Designing a minibinder against the regulatory protein RecX

The target is the regulatory protein RecX from Thermotogota, or possibly one domain of it. RecX proteins are known as regulators of the recombinase RecA.

Target sequence: MNDAIKAIDDYARILFRYRIRTEWETRERCAEKGFDSESIEALIERLKERGLLDDDRFLRMYLYEGLTLKKKGIYVLREELSRLGIARDQIMEAWRALSKREDIPALLAQWASKEKSFDPNRWKTKMLKRGFESEDIGQALEVLEDRD

The binder is an 81-residue helical miniprotein, starting from this sequence: MSKEAEKLVEKAASYLEKLAEKKFKKGIELSGALRLLLQIVVAYKKQKNPEKRREVADWFQWYLDNDEEARKVVEEARKAA

The site is made of helices and the loops beside them. The target offers hydrophobic side chains at Phe16, Ile20, Leu47 and Leu52, among arginines at 13, 17, 50 and 57, with Tyr64, Glu65, Leu69 and Lys70 forming a further patch. The starting binder meets it mainly with its second and third helices, setting its Trp59 against the target's Ala12, Arg13, Phe16, Leu47 and Leu52. All the structures and effects described here are computed predictions, and none has been verified by measurement. Each step makes substitutions in the binder and is compared with the current lead, the best design up to that point.

With histidine in place of Gln39, in the second helix, the predicted interaction with the target is strengthened. The glutamine rests only against the target's Ile20. The histidine keeps that contact, reaches the target's Leu52, and hydrogen bonds to that residue's backbone and to Arg57. A flat ring with polar nitrogens probably suits a spot where hydrophobic side chains and hydrogen-bonding partners lie together. This variant becomes the current lead.

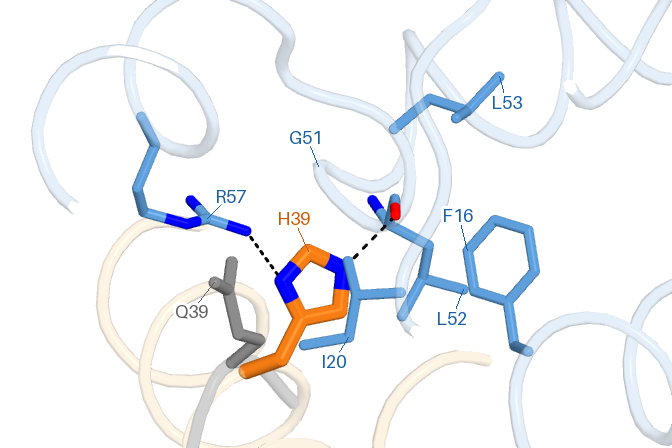
Histidine in place of Gln39 near the target's Ile20, Leu52 and Arg57, with the old side chain gray, the new one orange and target residues blue. Throughout, dashed lines are the polar contacts of just the one model drawn; only those that persist from model to model count as bonds in the text.

The next step puts histidine in place of Glu29 and glutamine in place of both Leu36 and Tyr63, and here the variant is predicted to bind worse. Loop position 29 loses its salt bridge to the target's Lys70. Gln36 hydrogen bonds to the backbone of the target's Phe16 but leaves Arg17, while Gln63 bonds to the Arg17 backbone and gives up the tyrosine's hold on Arg13. Trading large, partly or wholly nonpolar side chains for amides may be the cost, but the substitutions cannot be separated, and none is kept.

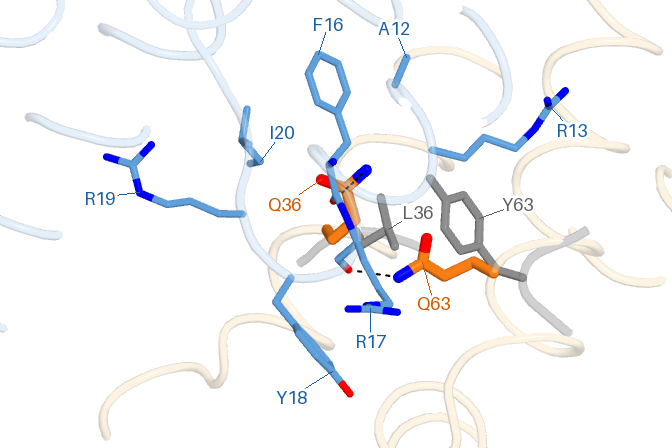
Glutamine in place of Leu36 and Tyr63, beside the target's Arg13, Phe16, Arg17 and Ile20.

With alanine in place of Val42, in the second helix, modelled binding appears unaffected. Both side chains lie against the target's Arg57, so a methyl group seems sufficient. The binder's His39 loses its hydrogen bond to Arg57, which suggests that this bond alone does not account for the histidine's benefit. The lead keeps valine.

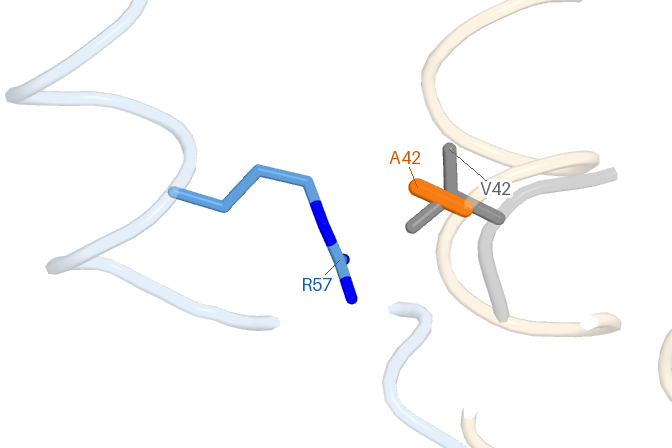
Alanine in place of Val42, next to the target's Arg57.

With tyrosine in place of Phe24, asparagine in place of Gly32 and leucine in place of Lys52, the computed interaction is strengthened. In the first helix, Tyr24 keeps the ring's contacts with the target's Tyr64, Glu65 and Leu69, and its hydroxyl allows a hydrogen bond to Glu65. In the second helix, where glycine had no lasting contact, Asn32 lies against the target's Tyr18 and Arg19 and bonds to the Tyr18 backbone. In the third, the binder's Leu52 gives up a salt bridge to the target's Glu49 and rests against Glu49 and Arg50, presumably along their aliphatic stems. Any of these could contribute, and all three pass into the new lead.

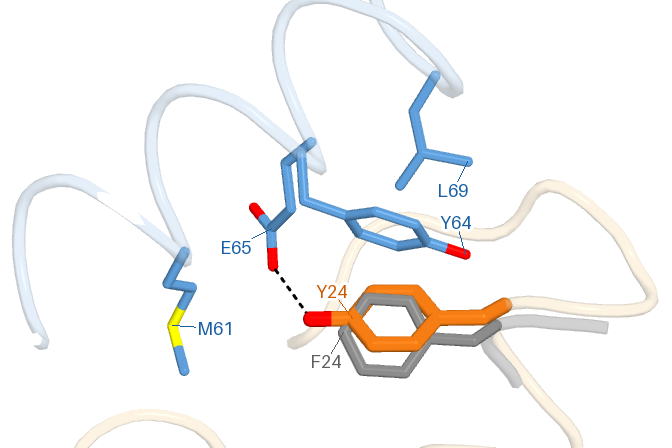
Tyrosine in place of Phe24, with the target's Met61, Tyr64, Glu65 and Leu69.

Asparagine in place of Leu36 gives a variant expected to bind about the same. Leucine makes nonpolar contacts with the target's Phe16 and Ile20, whereas asparagine hydrogen bonds to the backbone of Phe16, Arg17 and Ile20 and touches Arg19. The binder's Tyr63 also lets go of the target's Arg13. Gains and losses apparently cancel, and leucine stays.

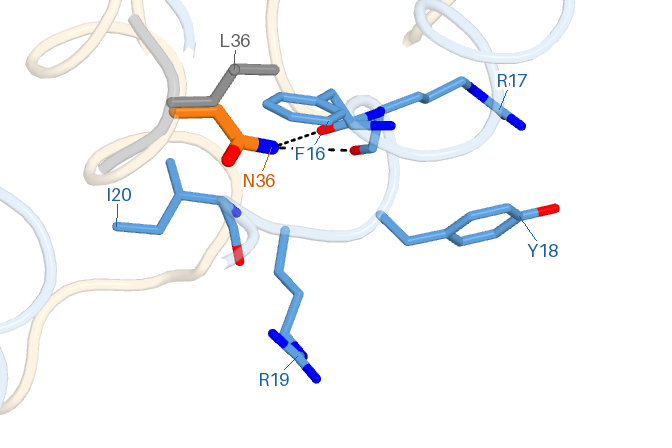
Asparagine in place of Leu36, along the target's stretch from Phe16 to Ile20.

In the presence of glutamate in place of Asp58, predicted binding appears unchanged. Neither residue at this third-helix position makes a persistent contact with the target, and the charge is the same. The substitution is not carried forward.

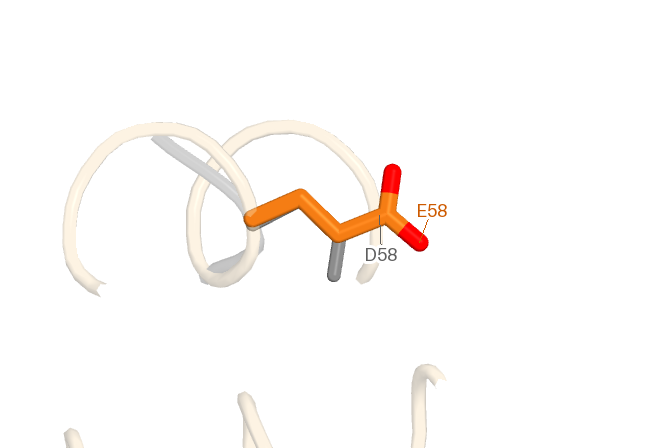
Glutamate in place of Asp58, with no target residue near enough to draw.

With alanine in place of Glu29, the modelled interaction is preserved. The glutamate forms a salt bridge with the target's Lys70 but also sits near the like-charged Glu65. Alanine only grazes the target's Glu65 and Leu69. Removing an attraction and a repulsion together may explain the even result. The lead retains Glu29.

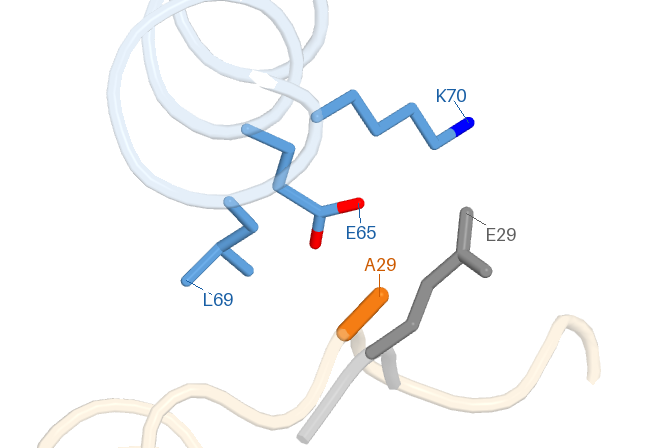
Alanine in place of Glu29, near the target's Glu65, Leu69 and Lys70.

Tryptophan in place of Ile28, valine in place of Arg35 and threonine in place of Ala43 make a variant predicted to bind far worse. Loop position 28 only brushes the target's Leu69 with either side chain. Val35 abandons the target's Met61 and the salt bridge to Glu65, touching Ile20 instead. Thr43 adds contact with the target's Leu52 and hydrogen bonds to Arg57 and the Gly51 backbone, but the binder shifts its pose, and its Glu29 parts from the target's Lys70. Valine and threonine are both beta-branched and poorly suited to helices, which may matter, though no single cause is isolated. All three are dropped.

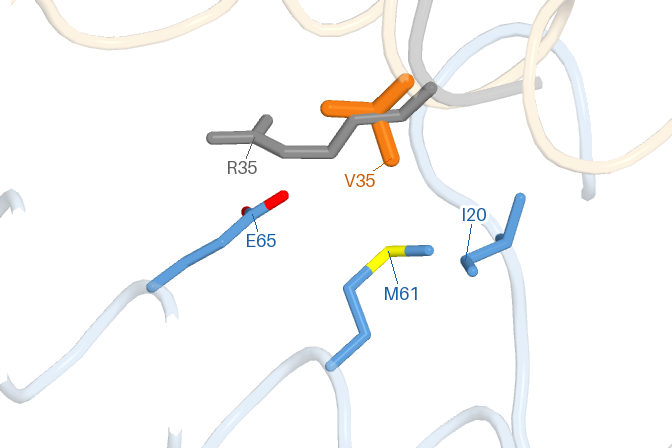
Valine in place of Arg35, with the target's Ile20, Met61 and Glu65.

With arginine in place of Ala43, computed binding appears greatly diminished. The alanine, in the second helix, sits against the target's Gly51. Arginine keeps that contact and gains a salt bridge to the target's Asp54, but brings its charge close to Arg57. Further along the helix, the binder's Asn32 and Arg35 lose contact with the target's Arg19 and Met61, respectively. I infer that this close approach to a glycine accommodates a long, charged side chain poorly, even with a salt bridge on offer. Alanine stays.

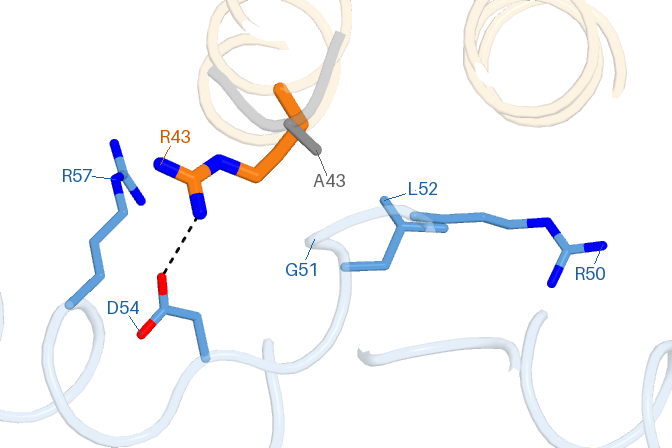
Arginine in place of Ala43, among the target's Gly51, Asp54 and Arg57.

With lysine in place of Arg35, proline in place of Ala43 and valine in place of the binder's Leu52, the predicted interaction is weakened. Lysine preserves the salt bridge to the target's Glu65 and the contact with Met61. Proline touches the target's Gly51 and Arg57, but lacks the amide hydrogen that a regular helix needs. The shorter valine reaches the target's Arg50 but not Glu49, and the binder's Gln47 loses its bond to the Glu49 backbone. Proline and valine are both plausible causes, and the lead is unchanged.

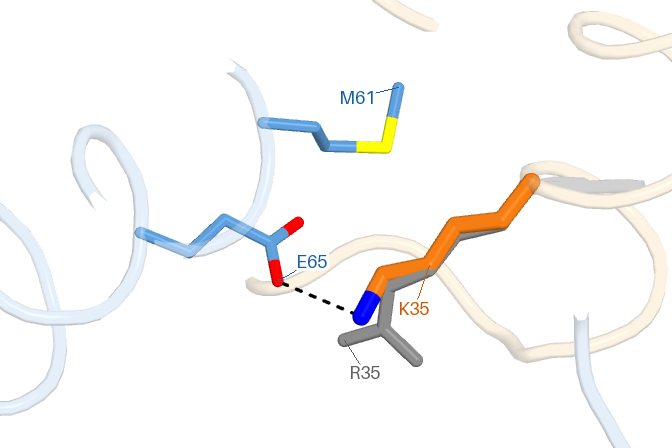
Lysine in place of Arg35, beside the target's Met61 and Glu65.

Alanine in place of Val42, phenylalanine in place of Tyr63 and arginine in place of Lys79 give a variant expected to bind about as well as the lead. Ala42 again touches the target's Arg57, and position 79, in the fourth helix, stays off the interface. Phe63 loses the hydrogen bond to the target's Arg13 backbone but still lies against Arg13 and Arg17, suggesting that the ring matters more than the hydroxyl. None is adopted.

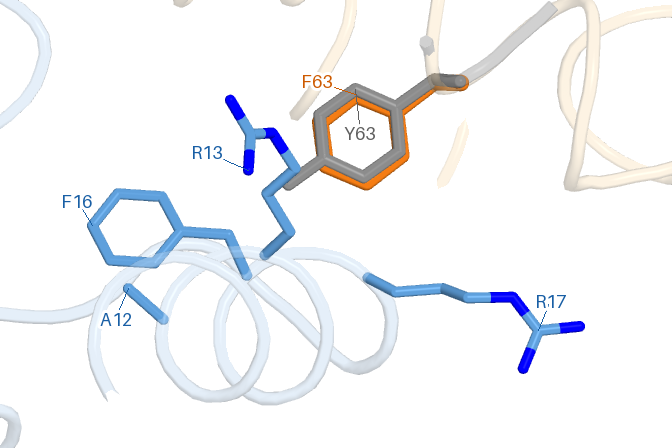
Phenylalanine in place of Tyr63, with the target's Ala12, Arg13, Phe16 and Arg17.

In the presence of aspartate in place of His39, alanine in place of Ile40 and asparagine in place of the binder's Leu52, predicted binding appears sharply diminished. The variant cannot be placed reliably on the target, so there are no new contacts to interpret. In the lead, His39 and Ile40 both cover the target's Leu52, while the binder's Leu52 lies along the target's Glu49 and Arg50. Removing so much packing at once, and putting a charge beside hydrophobic residues, probably undermines the interface. The set is discarded.

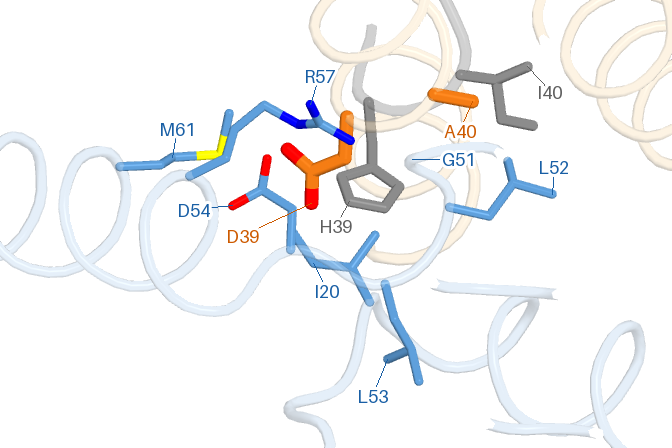
Aspartate in place of His39 and alanine in place of Ile40, overlaid on the lead's pose near the target's Ile20, Leu52 and Arg57.

With tryptophan in place of Leu36, the computed interaction is preserved. The indole keeps leucine's contacts with the target's Phe16 and Ile20 and extends to the target's Leu52, while the binder's Asn32 loses touch with Arg19. Given the similar result with asparagine, this position seems tolerant of both size and polarity. Leucine remains.

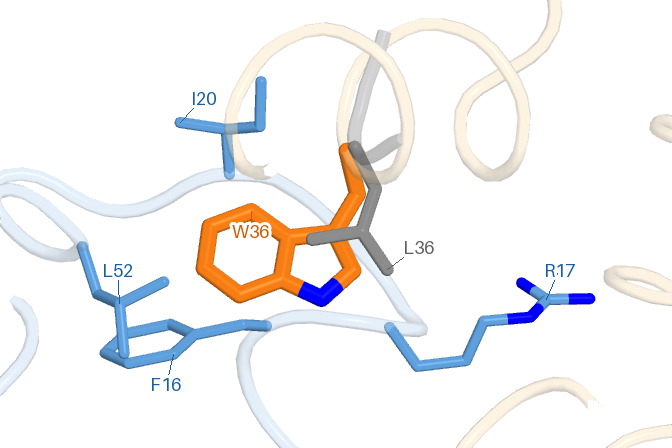
Tryptophan in place of Leu36, with the target's Phe16, Arg17, Ile20 and Leu52.

Glutamine in place of Glu69, in the fourth helix, is predicted to leave binding about the same. Neither side chain engages the target consistently, so the charge seems to matter little. The lead keeps glutamate.

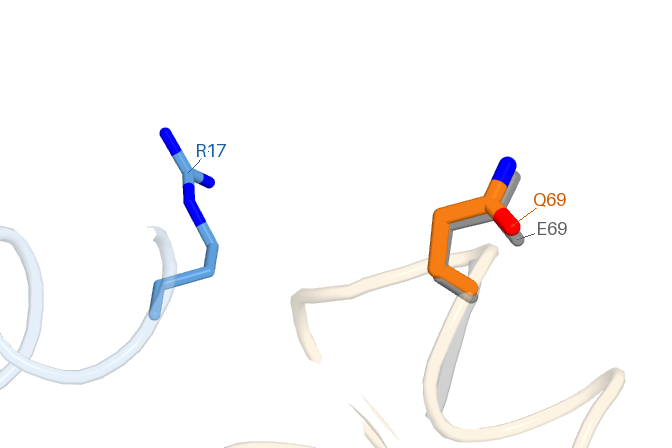
Glutamine in place of Glu69, with the target's Arg17.

With asparagine in place of Glu55, in the third helix, modelled binding appears unaffected. The salt bridge to the target's Arg50 gives way to a hydrogen bond and close contact with the same arginine. A neutral polar partner apparently serves as well, and the substitution is not kept.

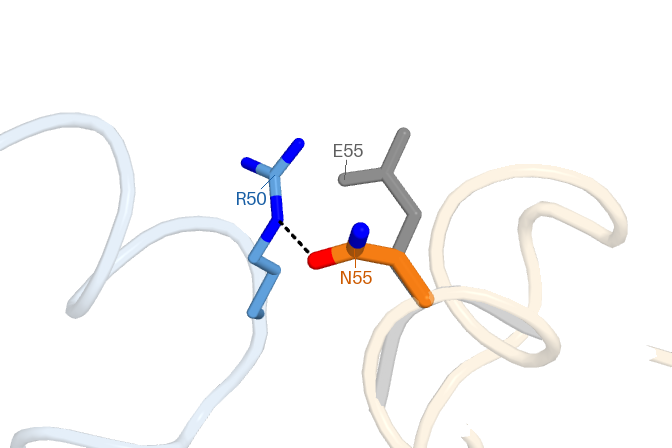
Asparagine in place of Glu55, facing the target's Arg50.

With arginine in place of Gln47, the predicted interaction is maintained. From its loop, the glutamine hydrogen bonds to the backbone of the target's Glu49. Arginine does likewise, and also lies against Arg50 and bonds to its backbone. The contacts do not explain why these additions bring no gain. Glutamine stays.

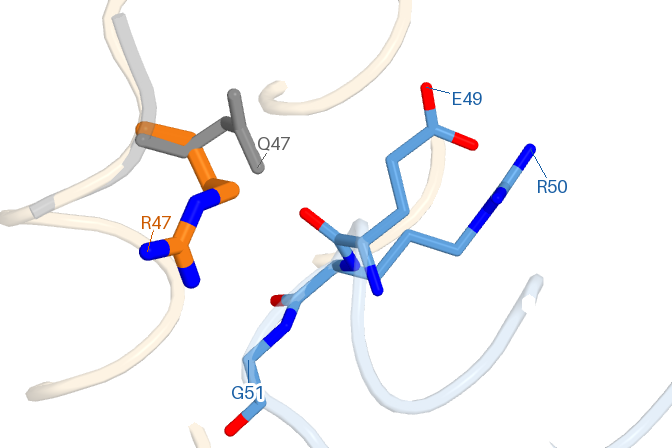
Arginine in place of Gln47, by the target's Glu49, Arg50 and Gly51.

Serine in place of Arg35 gives a variant expected to bind about the same. The salt bridge to the target's Glu65 and the contact with Met61 disappear, and serine only skims Ile20. The binder's Glu29 trades its charge interactions for simple contact with the target's Leu69 and Lys70. Arg35 therefore looks dispensable, and losing its salt bridge is unlikely by itself to explain the earlier large drop in the variant containing Val35. The lead keeps arginine.

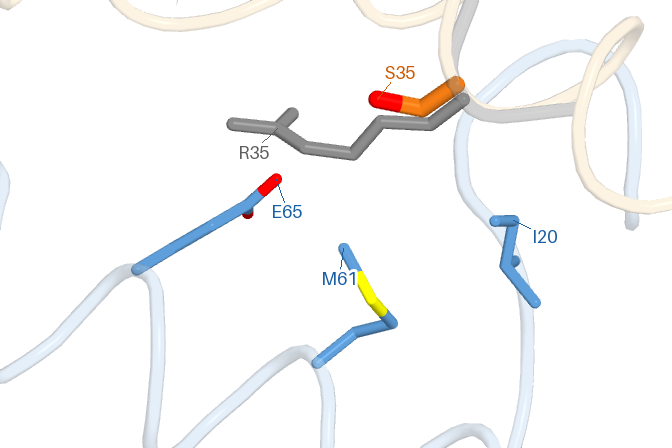
Serine in place of Arg35, with the target's Ile20, Met61 and Glu65.

With serine in place of Tyr24, glycine in place of Ala43 and alanine in place of the binder's Leu52, computed binding appears diminished. Ser24 no longer reaches the target's Tyr64, Glu65 and Leu69. Gly43 makes only glancing contact with the target's Arg50 and Gly51, and Ala52 keeps Arg50 but loses Glu49. A new salt bridge from the binder's Lys46 to the target's Asp54 does not make up the difference. Each substitution removes packing surface, a likely cause, although their shares are unknown. None is kept.

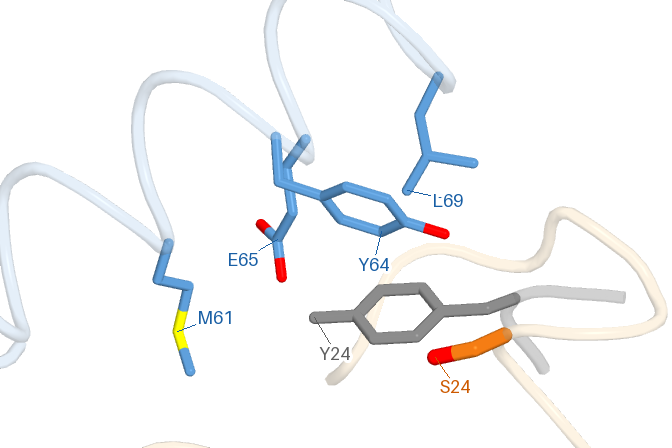
Serine in place of Tyr24, with the target's Met61, Tyr64, Glu65 and Leu69.

The best design overall carries Tyr24, Asn32, His39 and Leu52. It is predicted to bind better than the starting design, with a confidently modelled interface.

Final sequence: MSKEAEKLVEKAASYLEKLAEKKYKKGIELSNALRLLLHIVVAYKKQKNPELRREVADWFQWYLDNDEEARKVVEEARKAA

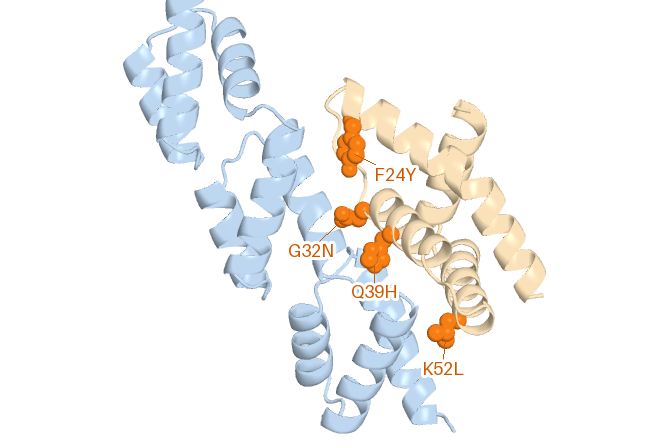
The whole final complex, with the target pale blue, the binder pale orange and the side chains that differ from the start shown as orange spheres.

For this target, the predictions favor a binder that covers the hydrophobic residues and satisfies the backbone beside them. The clearest single gain is histidine at binder position 39, against the target's Ile20 and Leu52. The binder's Ile40 and Trp59 also cover this region, though neither is tested alone. Favored as a group are tyrosine at 24 for the target's Tyr64, Glu65 and Leu69 patch, asparagine at 32 for its Tyr18 backbone, and leucine at 52 for its Glu49 and Arg50. An aromatic ring at 63 appears to suit the target's Arg13 and Arg17.

The predictions also favor keeping alanine at binder position 43, opposite the target's Gly51. Every variant altered there fares worse, although only arginine is tested by itself. Shrinking several packing side chains at once is likewise best avoided. Binder positions 29, 35, 36, 42, 47 and 55 each tolerate at least one alternative, and the salt bridges from 29, 35 and 55 can each be given up with little predicted cost, so close fit seems to count for more here than charge pairing.